# Nanobody substitutions against a Ferrimonas outer-membrane lipoprotein carrier protein

Target sequence: MNKPFYAAALMGLAAMPLTANEADALQQRLAALSQFSAEFEQQAFDFDGQLVQESQGLIALQAPLRFAWEQSEPEPLTLVSDGEAVWYFDPFVEQVTVTPVEQALAQTPLALISSQDSALWAQWQVSKVDGCYQLVQKEQPEITMGICFSGEAIESLTLTDAQGTKTVMSLKAFSDQPVAAERFVFEPADGVFIDDQR

Starting nanobody sequence (both chains are numbered sequentially): QVQLVESGGGLVQAGGSLRLSCAASGFTYRVWRMEWYRQAPGKEREGVAAIISDGHGTRYADSVKGRFTISRDNAKNTVYLQMNSLKPEDTAVYYCNVDTRRNPFSRANYWGQGTQVTVSA

In silico complex, binder last:
């Protein structure tokens, strides 16, 4: 991974040029978005390219590792990270499943958006194509991501997972206004069964 | 590839029983939830029963409580739906669903092709 080449080009110094590094550039852009909220529309396609899932709802993120993903269509679902664990609430069964955050976010754009962990970032080969960043997992290159920007806002997030499912999350009504800390706390109501897999 | 195969559907008289099976294969990770849904002609798909990976958490739609029992065999990656005291309104295509969602980008649902259950009066 190479550093940007600025000092030698601008100052005329004999200093060693810093080579542009798309992973560092992407990481810096995401670090500048320490929190945000948006409306999402999401589609998933199987390896044959058939649409297998559509959904929409609200997403909020607050680094490090906090997010709230609230599907409203086709049915209500909640995923909340408090920074240590992800709480998956399914109102049909009145259960919540609790998973360690690193396990839950592995191999997703949300891990990269919400963490500056160098070991995590080192897993990905990053390039830039037409204003979008493309990421390929170094040990499992069938796993890929896309992160596209519109100005400073995230416009879309894409994941192709190990099974060949492609998920595209499009963001609208993007806001970098402060997000209340309460968004990232899930408190089960009485009678909710807790499946704690921590 | 991930596959879900339902079986055990058929025609049965009211008051009878059927046992549905859903064999899941192709997963490389722990499956958290296995679920049964059904869809009657002209109606929306509805949840019937759910079971979590350890077998302790089960939930049932009110219309089937006390008559249906969900169970799973993790060694076979198979979920079962024991349906007793069947009624004509239980007539539907029954679908197995595996929910492996851990994050917003997980493929939330894998569905089988369904198995027809028909309950005659």
């Amino acid at each position: 991974m190479n550093k940007p080449f600025y000092a030698a080009a601008l100052m005329g110094l004999a200093a060693m040029p810093l080579t542009a590094n798309e992973a560092d550039a992407l990481q810096q852009r995401l670090a500048a978005l320490s929190q945000f909220s948006a409306e999402f529309e999401q589609q998933a396609f199987d390896f044959d390219g058939q649409l297998v899932q559509e959904s929409q709802g609200l997403i909020a993120l607050q680094a490090p590792l906090r997010f709230a993903w609230e599907q409203s269509e086709p049915e209500p679902l909640t995923l909340v990270s408090d920074g240590e664990a992800v709480w998956y609430f399914d109102p049909f069964v009145e259960q919540v499943t609790v998973t360690p955050v690193e396990q839950a976010l592995a191999q997703t754009p949300l891990a990269l958006i919400s963490s500056q962990d160098s070991a995590l970032w080192a897993q990905w080969q990053v390039s830039k194509v037409d204003g979008c960043y493309q990421l390929v997992q170094k040990e499992q290159p069938e796993i890929t991501m896309g992160i596209c920007f519109s100005g400073e806002a995230i416009e879309s997030l894409t994941l192709t997972d190990a099974q060949g499912t492609k998920t595209v999350m499009s963001l609208k009504a993007f806001s970098d206004q402060p997000v209340a800390a309460e968004r990232f706390v899930f408190e089960p109501a009485d009678g909710v069964f807790i499946d704690d897999q921590r | 590839q991930v596959q879900l195969v339902e079986s055990g559907g058929g025609l049965v008289q009211a008051g009878g029983s059927l046992r549905l099976s859903c064999a899941a294969s192709g997963f490389t990770y722990r499956v958290w939830r296995m679920e049964w849904y059904r869809q009657a002609p002209g109606k929306e798909r509805e949840g019937v029963a759910a079971i979590i990976s350890d077998g302790h958490g089960t939930r049932y739609a009110d219309s089937v409580k006390g008559r249906f029992t969900i169970s799973r065999d993790n060694a076979k990656n198979t979920v079962y739906l024991q349906m007793n005291s069947l009624k004509p309104e239980d007539t539907a295509v029954y679908y197995c669903n595996v929910d492996t969602r851990r994050n917003p980008f997980s493929r939330a649902n894998y569905w089988g092709q369904g198995t027809q259950v028909t309950v005659s009066a």

None of these binders has been made or tested; all structures and binding effects are predictions.

## P104G and F105T

Q: Would P104G with F105T likely compromise the binder's hold on the target?

A: Yes, the predicted hold weakens greatly. In the parent sequence, CDR3 residue P104 rests against target F67, W69, L79 and L110, and F105 against a greasy patch including target L157, L159 and M169. The variant has no reliable modelled pose, plausibly because it gives up both hydrophobic rings.

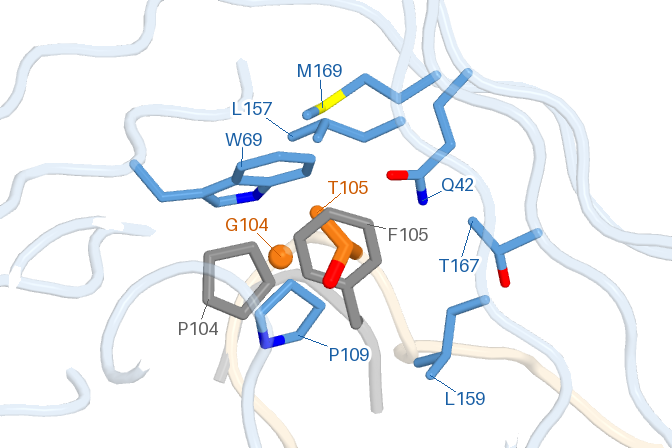
P104G and F105T near target W69, L157 and M169, with old side chains gray, new ones orange and target residues blue. These views use one predicted model apiece and draw its polar contacts as dashes; the text goes by what most predictions agree on, which may be fewer bonds.

## S53R and R107P

Q: Can you tell me whether S53R with R107P damages the interface?

A: Yes, binding likely suffers. In CDR2, R53 finds no steady partner. In CDR3, R107 lay against target V52 and T165, whereas P107 only grazes target D161. The pose moves, and binder A108 loses its backbone hydrogen bond to target Q53, perhaps because proline constrains the loop.

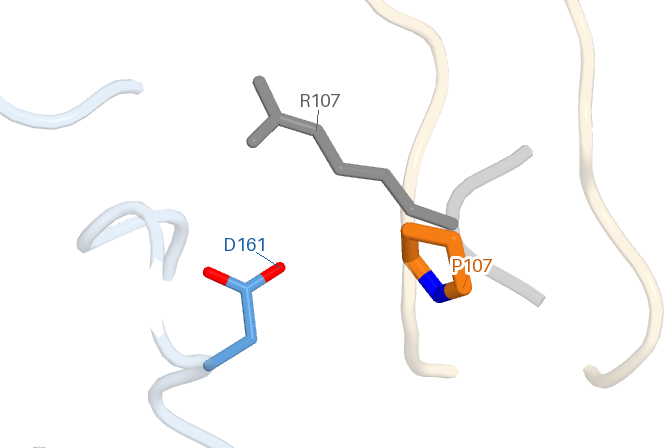
R107P beside target D161, with the old binder overlaid on the new pose.

## I52A, S53T and D54S

Q: Up, down or flat: binding after I52A, S53T and D54S?

A: Up, by prediction. In CDR2, A52 trades isoleucine's contacts with target F193 and D195 for V93 and Q95, while T53 stays peripheral. S54, unlike the unengaged aspartate, hydrogen-bonds to target Q95 and meets F193. Binder R33 also gains a salt bridge to target E75. Smaller, uncharged residues may fit better here, though no substitution is isolated. This variant becomes the parent sequence.

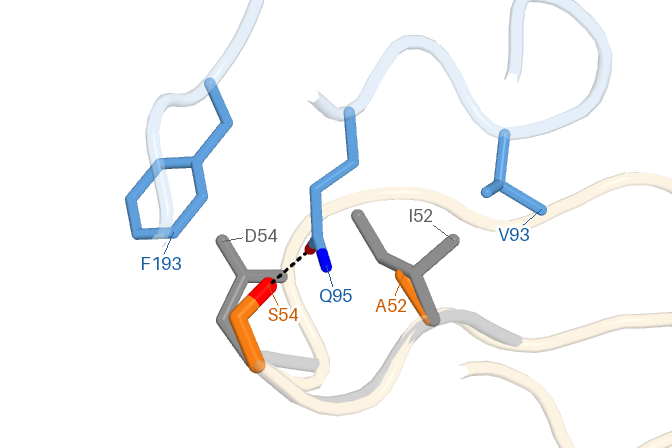
I52A and D54S with target V93, Q95 and F193, the old binder overlaid on the new pose.

## T28D, R30P and A108Y

Q: Could you tell me whether T28D, R30P and A108Y improve affinity?

A: No, predicted affinity is about steady. In CDR1, position 28 stays unengaged and P30 gives up a salt bridge to target D195. In CDR3, Y108 keeps the backbone hydrogen bond to target Q53 and adds packing there. These changes may be minor or may cancel; the parent sequence stays.

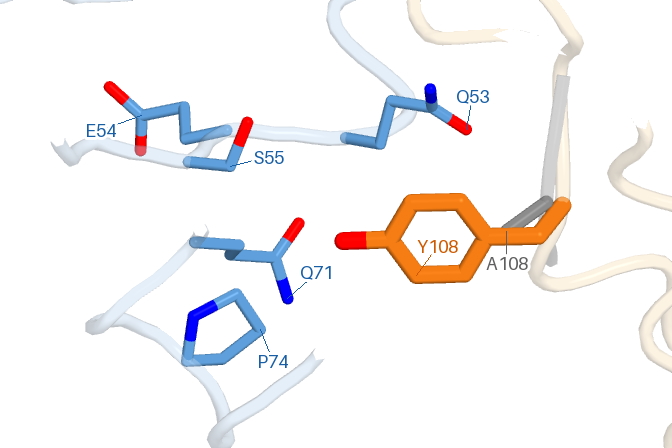
A108Y near target Q53, S55 and Q71.

## S54T and F105T

Q: Should I prioritize S54T with F105T when choosing binders to make?

A: No, predicted binding falls sharply. Binder T54 keeps the hydrogen bond to target Q95, but T105 reaches only L110 and M169 of the target patch that phenylalanine covered. Threonine is probably too small and polar for it, although S54T may share the blame.

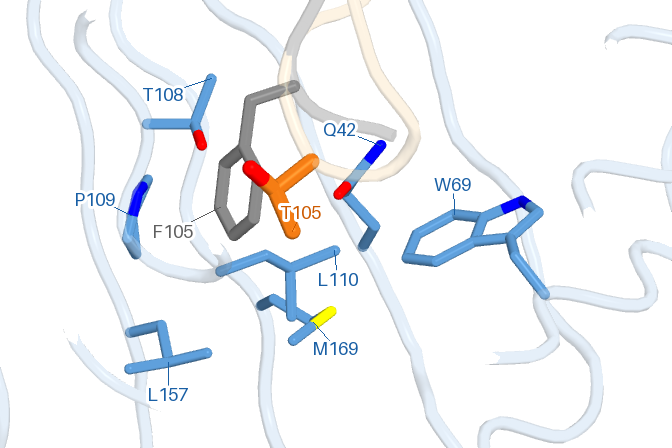
F105T among target L110, L157 and M169.

## S54F, F105Y and R107Y

Q: Are S54F, F105Y and R107Y likely to loosen the binder's grip?

A: Yes, the modelled grip is much weaker. Binder F54 cannot make serine's hydrogen bond to target Q95. Y105 loses target L157 and brings a hydroxyl into hydrophobic surroundings, while Y107 leaves target V52 and T165 for Q53. Any of these could contribute.

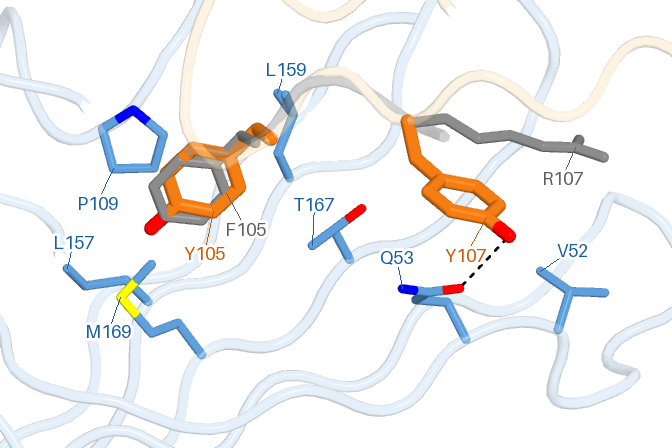
F105Y and R107Y near target Q53, L157 and M169.

## A50L and R107H

Q: Do A50L and R107H damage the interface?

A: Yes, binding likely suffers. CDR2 residue A50 sits against target F92, but L50 merely brushes V93, and binder R33 loses F92 too. H107 retains target T165 but not V52. Leucine may be too bulky here, though its effect cannot be separated from histidine's.

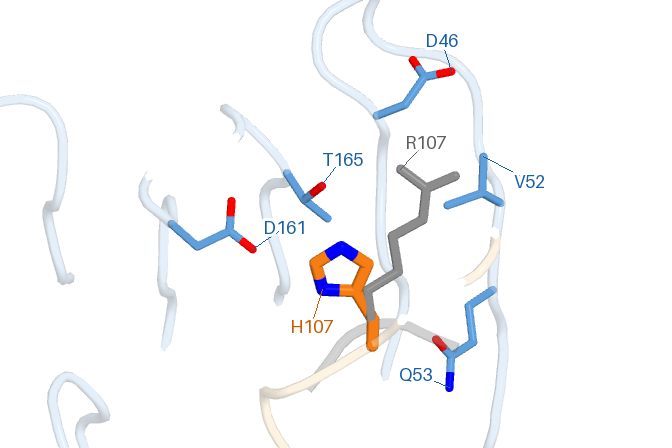
R107H near target V52 and T165.

## S54E and R107H

Q: Up, down or flat: binding after S54E and R107H?

A: Far down, as computed. Binder E54 loses target F193 and puts a negative charge near target D195, which probably repels it. H107 hydrogen-bonds to target Q53, but binder A108 loses its own bond to that residue.

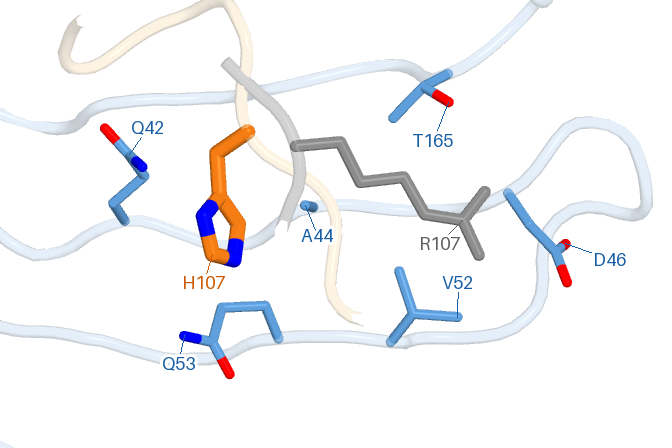
R107H near target V52, Q53 and T165.

## R30H, F105P and Y110G

Q: I'd like to know whether R30H, F105P and Y110G improve affinity.

A: No, predicted affinity drops steeply. Binder H30 loses the salt bridge to target D195, and CDR3 position 110 has no steady contact before or after. The pose changes, with P105 lying against target W69, L77, L79 and Y88. Abandoning the patch around target L157 and M169 is probably a major cost.

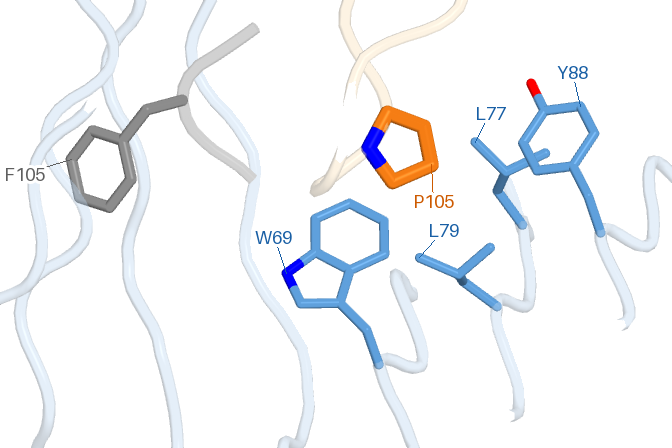
F105P with target W69, L77, L79 and Y88, the old binder overlaid on the new pose.

## R101W and N103W

Q: Should R101W with N103W be a priority?

A: No, predicted binding falls. In CDR3, W101 keeps target Y88 but loses arginine's hydrogen bond to Q71. W103 exchanges a hydrogen bond to the target A104 backbone for packing on T108, P109, L110 and L159. The pose moves, suggesting that the added bulk is hard to accommodate.

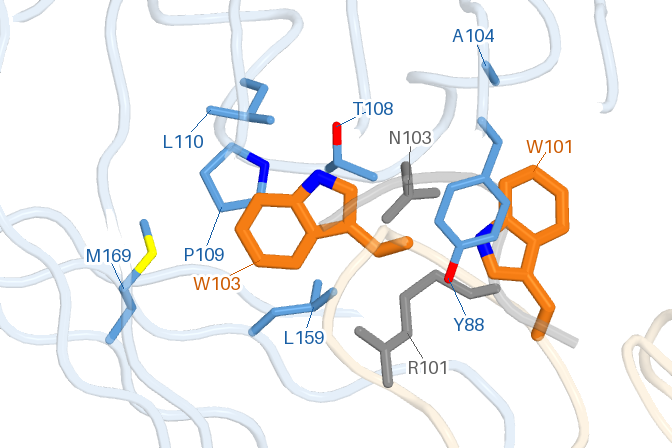
R101W and N103W near target Y88, A104 and L110.

## R30P and R101I

Q: Would R30P with R101I likely compromise the binder's hold?

A: Unlikely; the hold probably tightens. Binder P30 loses the salt bridge to target D195, and I101 swaps target Q71 and Y88 for L79, a natural hydrophobic partner. CDR1 gains contacts: Y29 hydrogen-bonds to target D161 and W32 meets target L77. R30P appeared earlier in a neutral variant, which hints at a role for R101I without isolating it. Both enter the parent sequence.

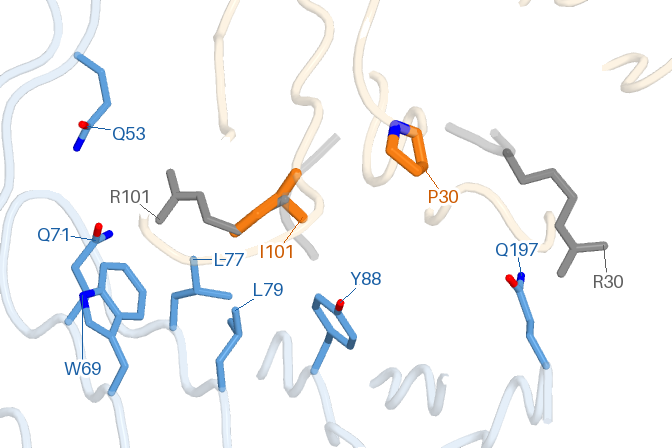
R30P and R101I with target Q71, L79, Y88 and Q197.

## A50L and S54Y

Q: Can you tell me whether A50L with S54Y harms the interface?

A: Yes, binding likely suffers badly. Binder L50 keeps target F92 and adds V93, which binder R33 loses. Y54 replaces the hydrogen bond to target Q95 with bonds to D195 and Q197. Crowding is possible, but the contacts do not explain so large a loss.

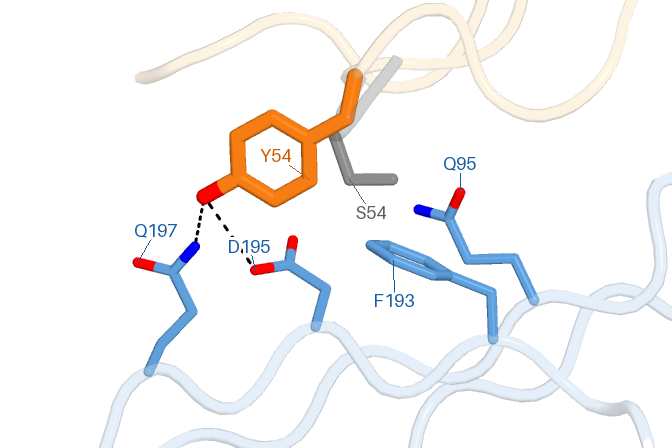
S54Y among target Q95, F193, D195 and Q197.

## A50G and R107G

Q: Up, down or flat: binding after A50G and R107G?

A: Sharply down, in the prediction. Binder G50 hardly reaches target F92. R107 packs against target Q53 and hydrogen-bonds to Q71 in the current parent sequence, whereas G107 only skims Q53. Binder R102 and F105 also lose backbone hydrogen bonds, so glycine may leave CDR3 too loose.

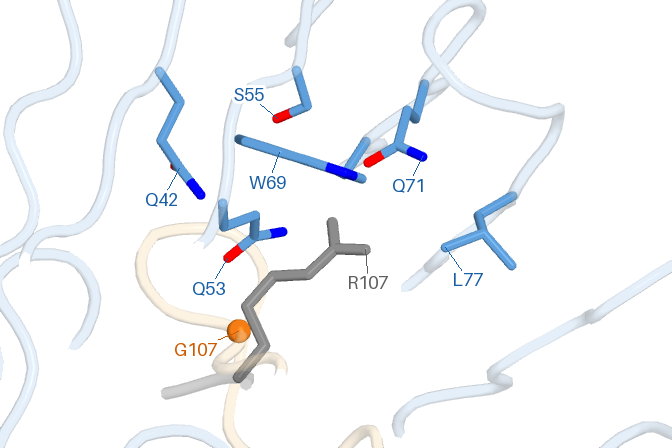
R107G near target Q53, W69 and Q71.

## A52I and R107P

Q: Would you tell me whether A52I with R107P improves affinity?

A: No, expected affinity drops greatly, and no dependable pose emerges. The substitutions replace binder A52, which sits against target V93 and Q95, and R107, which engages target Q53 and Q71. Proline cannot supply arginine's hydrogen bond, and isoleucine may crowd CDR2, but both explanations are tentative.

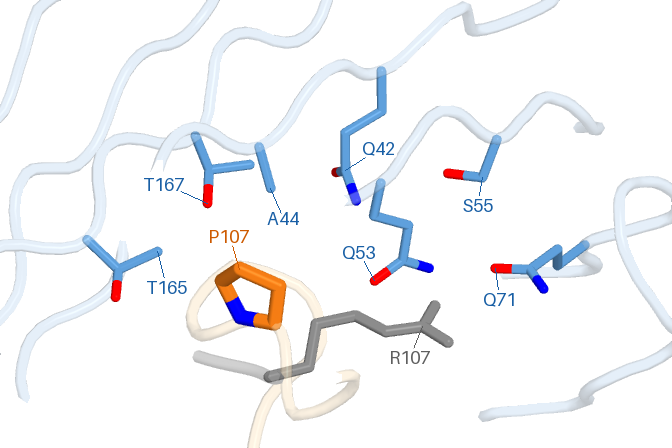
R107P near target Q53 and Q71.

## I51W and P104G

Q: Should I put I51W with P104G high on my list?

A: No, predicted binding falls steeply, without a trustworthy pose. CDR2 residue I51 only grazes target V93, while P104 lies against target W69, L79 and L110 and bonds through its backbone to Q42. Both variants containing P104G lose their pose, suggesting that the rigid ring matters, though neither tests it alone.

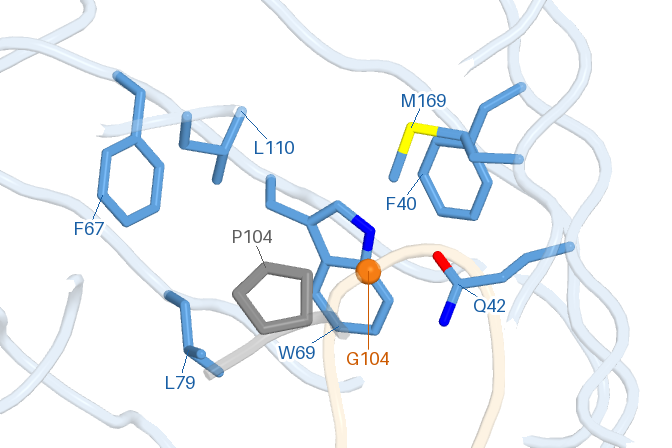
P104G near target Q42, W69, L79 and L110, with the variant overlaid on the earlier pose.

## D99R and S106M

Q: Are D99R and S106M likely to weaken the binder's hold?

A: Unlikely; the hold probably tightens. In CDR3, D99 sits near the like charge of target E75, and R99 turns that pairing into a salt bridge. S106 scarcely reaches target L159, whereas the longer M106 packs against it and target Q107. Either substitution or both may help, and both join the parent sequence.

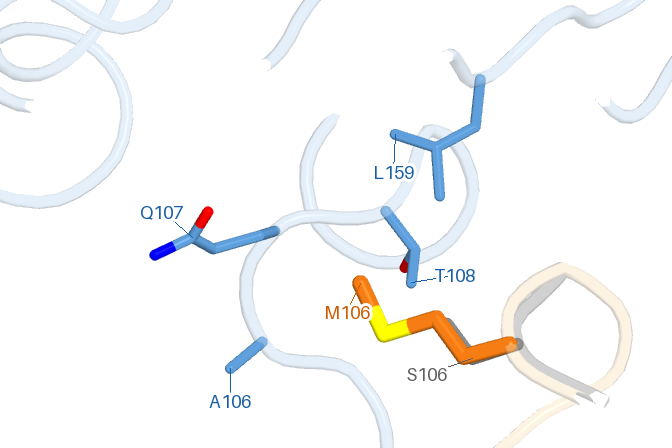
S106M beside target Q107 and L159.

## F105M and R107Y

Q: Does F105M with R107Y damage the interface?

A: No, binding likely holds at about the same level. Binder M105 loses target L110 but keeps L157, L159 and M169, consistent with a large nonpolar side chain sufficing. Y107 loses the hydrogen bond to target Q53, keeps the one to Q71 and adds packing on L77. The parent sequence stays.

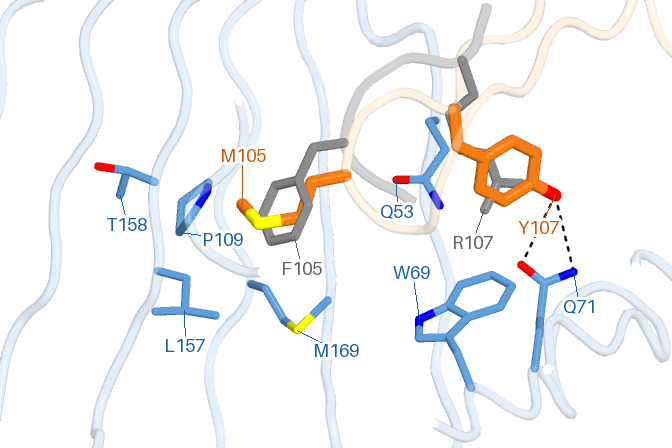
F105M and R107Y with target Q53, Q71, L157 and M169.

## The best design

The best design carries R30P, I52A, S53T, D54S, D99R, R101I and S106M. It is predicted to bind far better than the start, with a confidently modelled interface.

Final sequence: QVQLVESGGGLVQAGGSLRLSCAASGFTYPVWRMEWYRQAPGKEREGVAAIATSGHGTRYADSVKGRFTISRDNAKNTVYLQMNSLKPEDTAVYYCNVRTIRNPFMRANYWGQGTQVTVSA

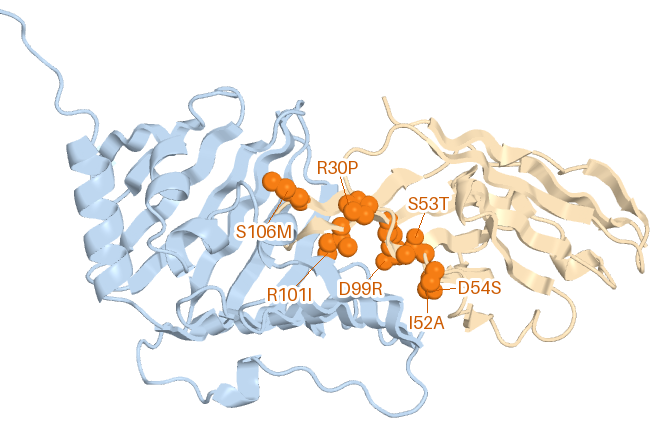
The final complex, with the target pale blue, the binder pale orange and changed side chains as orange spheres.

## What this target wants from a binder

The predictions favor a hydrophobic CDR3 tip: proline at 104 against target W69, L79 and L110, and phenylalanine or perhaps methionine at 105 against target L157, L159 and M169. Binder I101 and M106 extend this packing. Position 107 appears to suit arginine or, in the final context, tyrosine, both of which reach target Q53 and Q71.

Positive charge is favored near the target's acidic residues, with binder R99 pairing with E75 and R33 with E75 and D90. In CDR2, the predictions prefer small residues: A50 against target F92, A52 against V93, and S54 bonded to Q95.

Since substitutions always come in groups, the cautions are inferences. The predictions disfavor glycine at binder positions 50, 104 and 107, proline or histidine at 107, and threonine, proline or tyrosine at 105. They also disfavor paired tryptophans at 101 and 103, leucine at 50, and larger or acidic replacements for S54.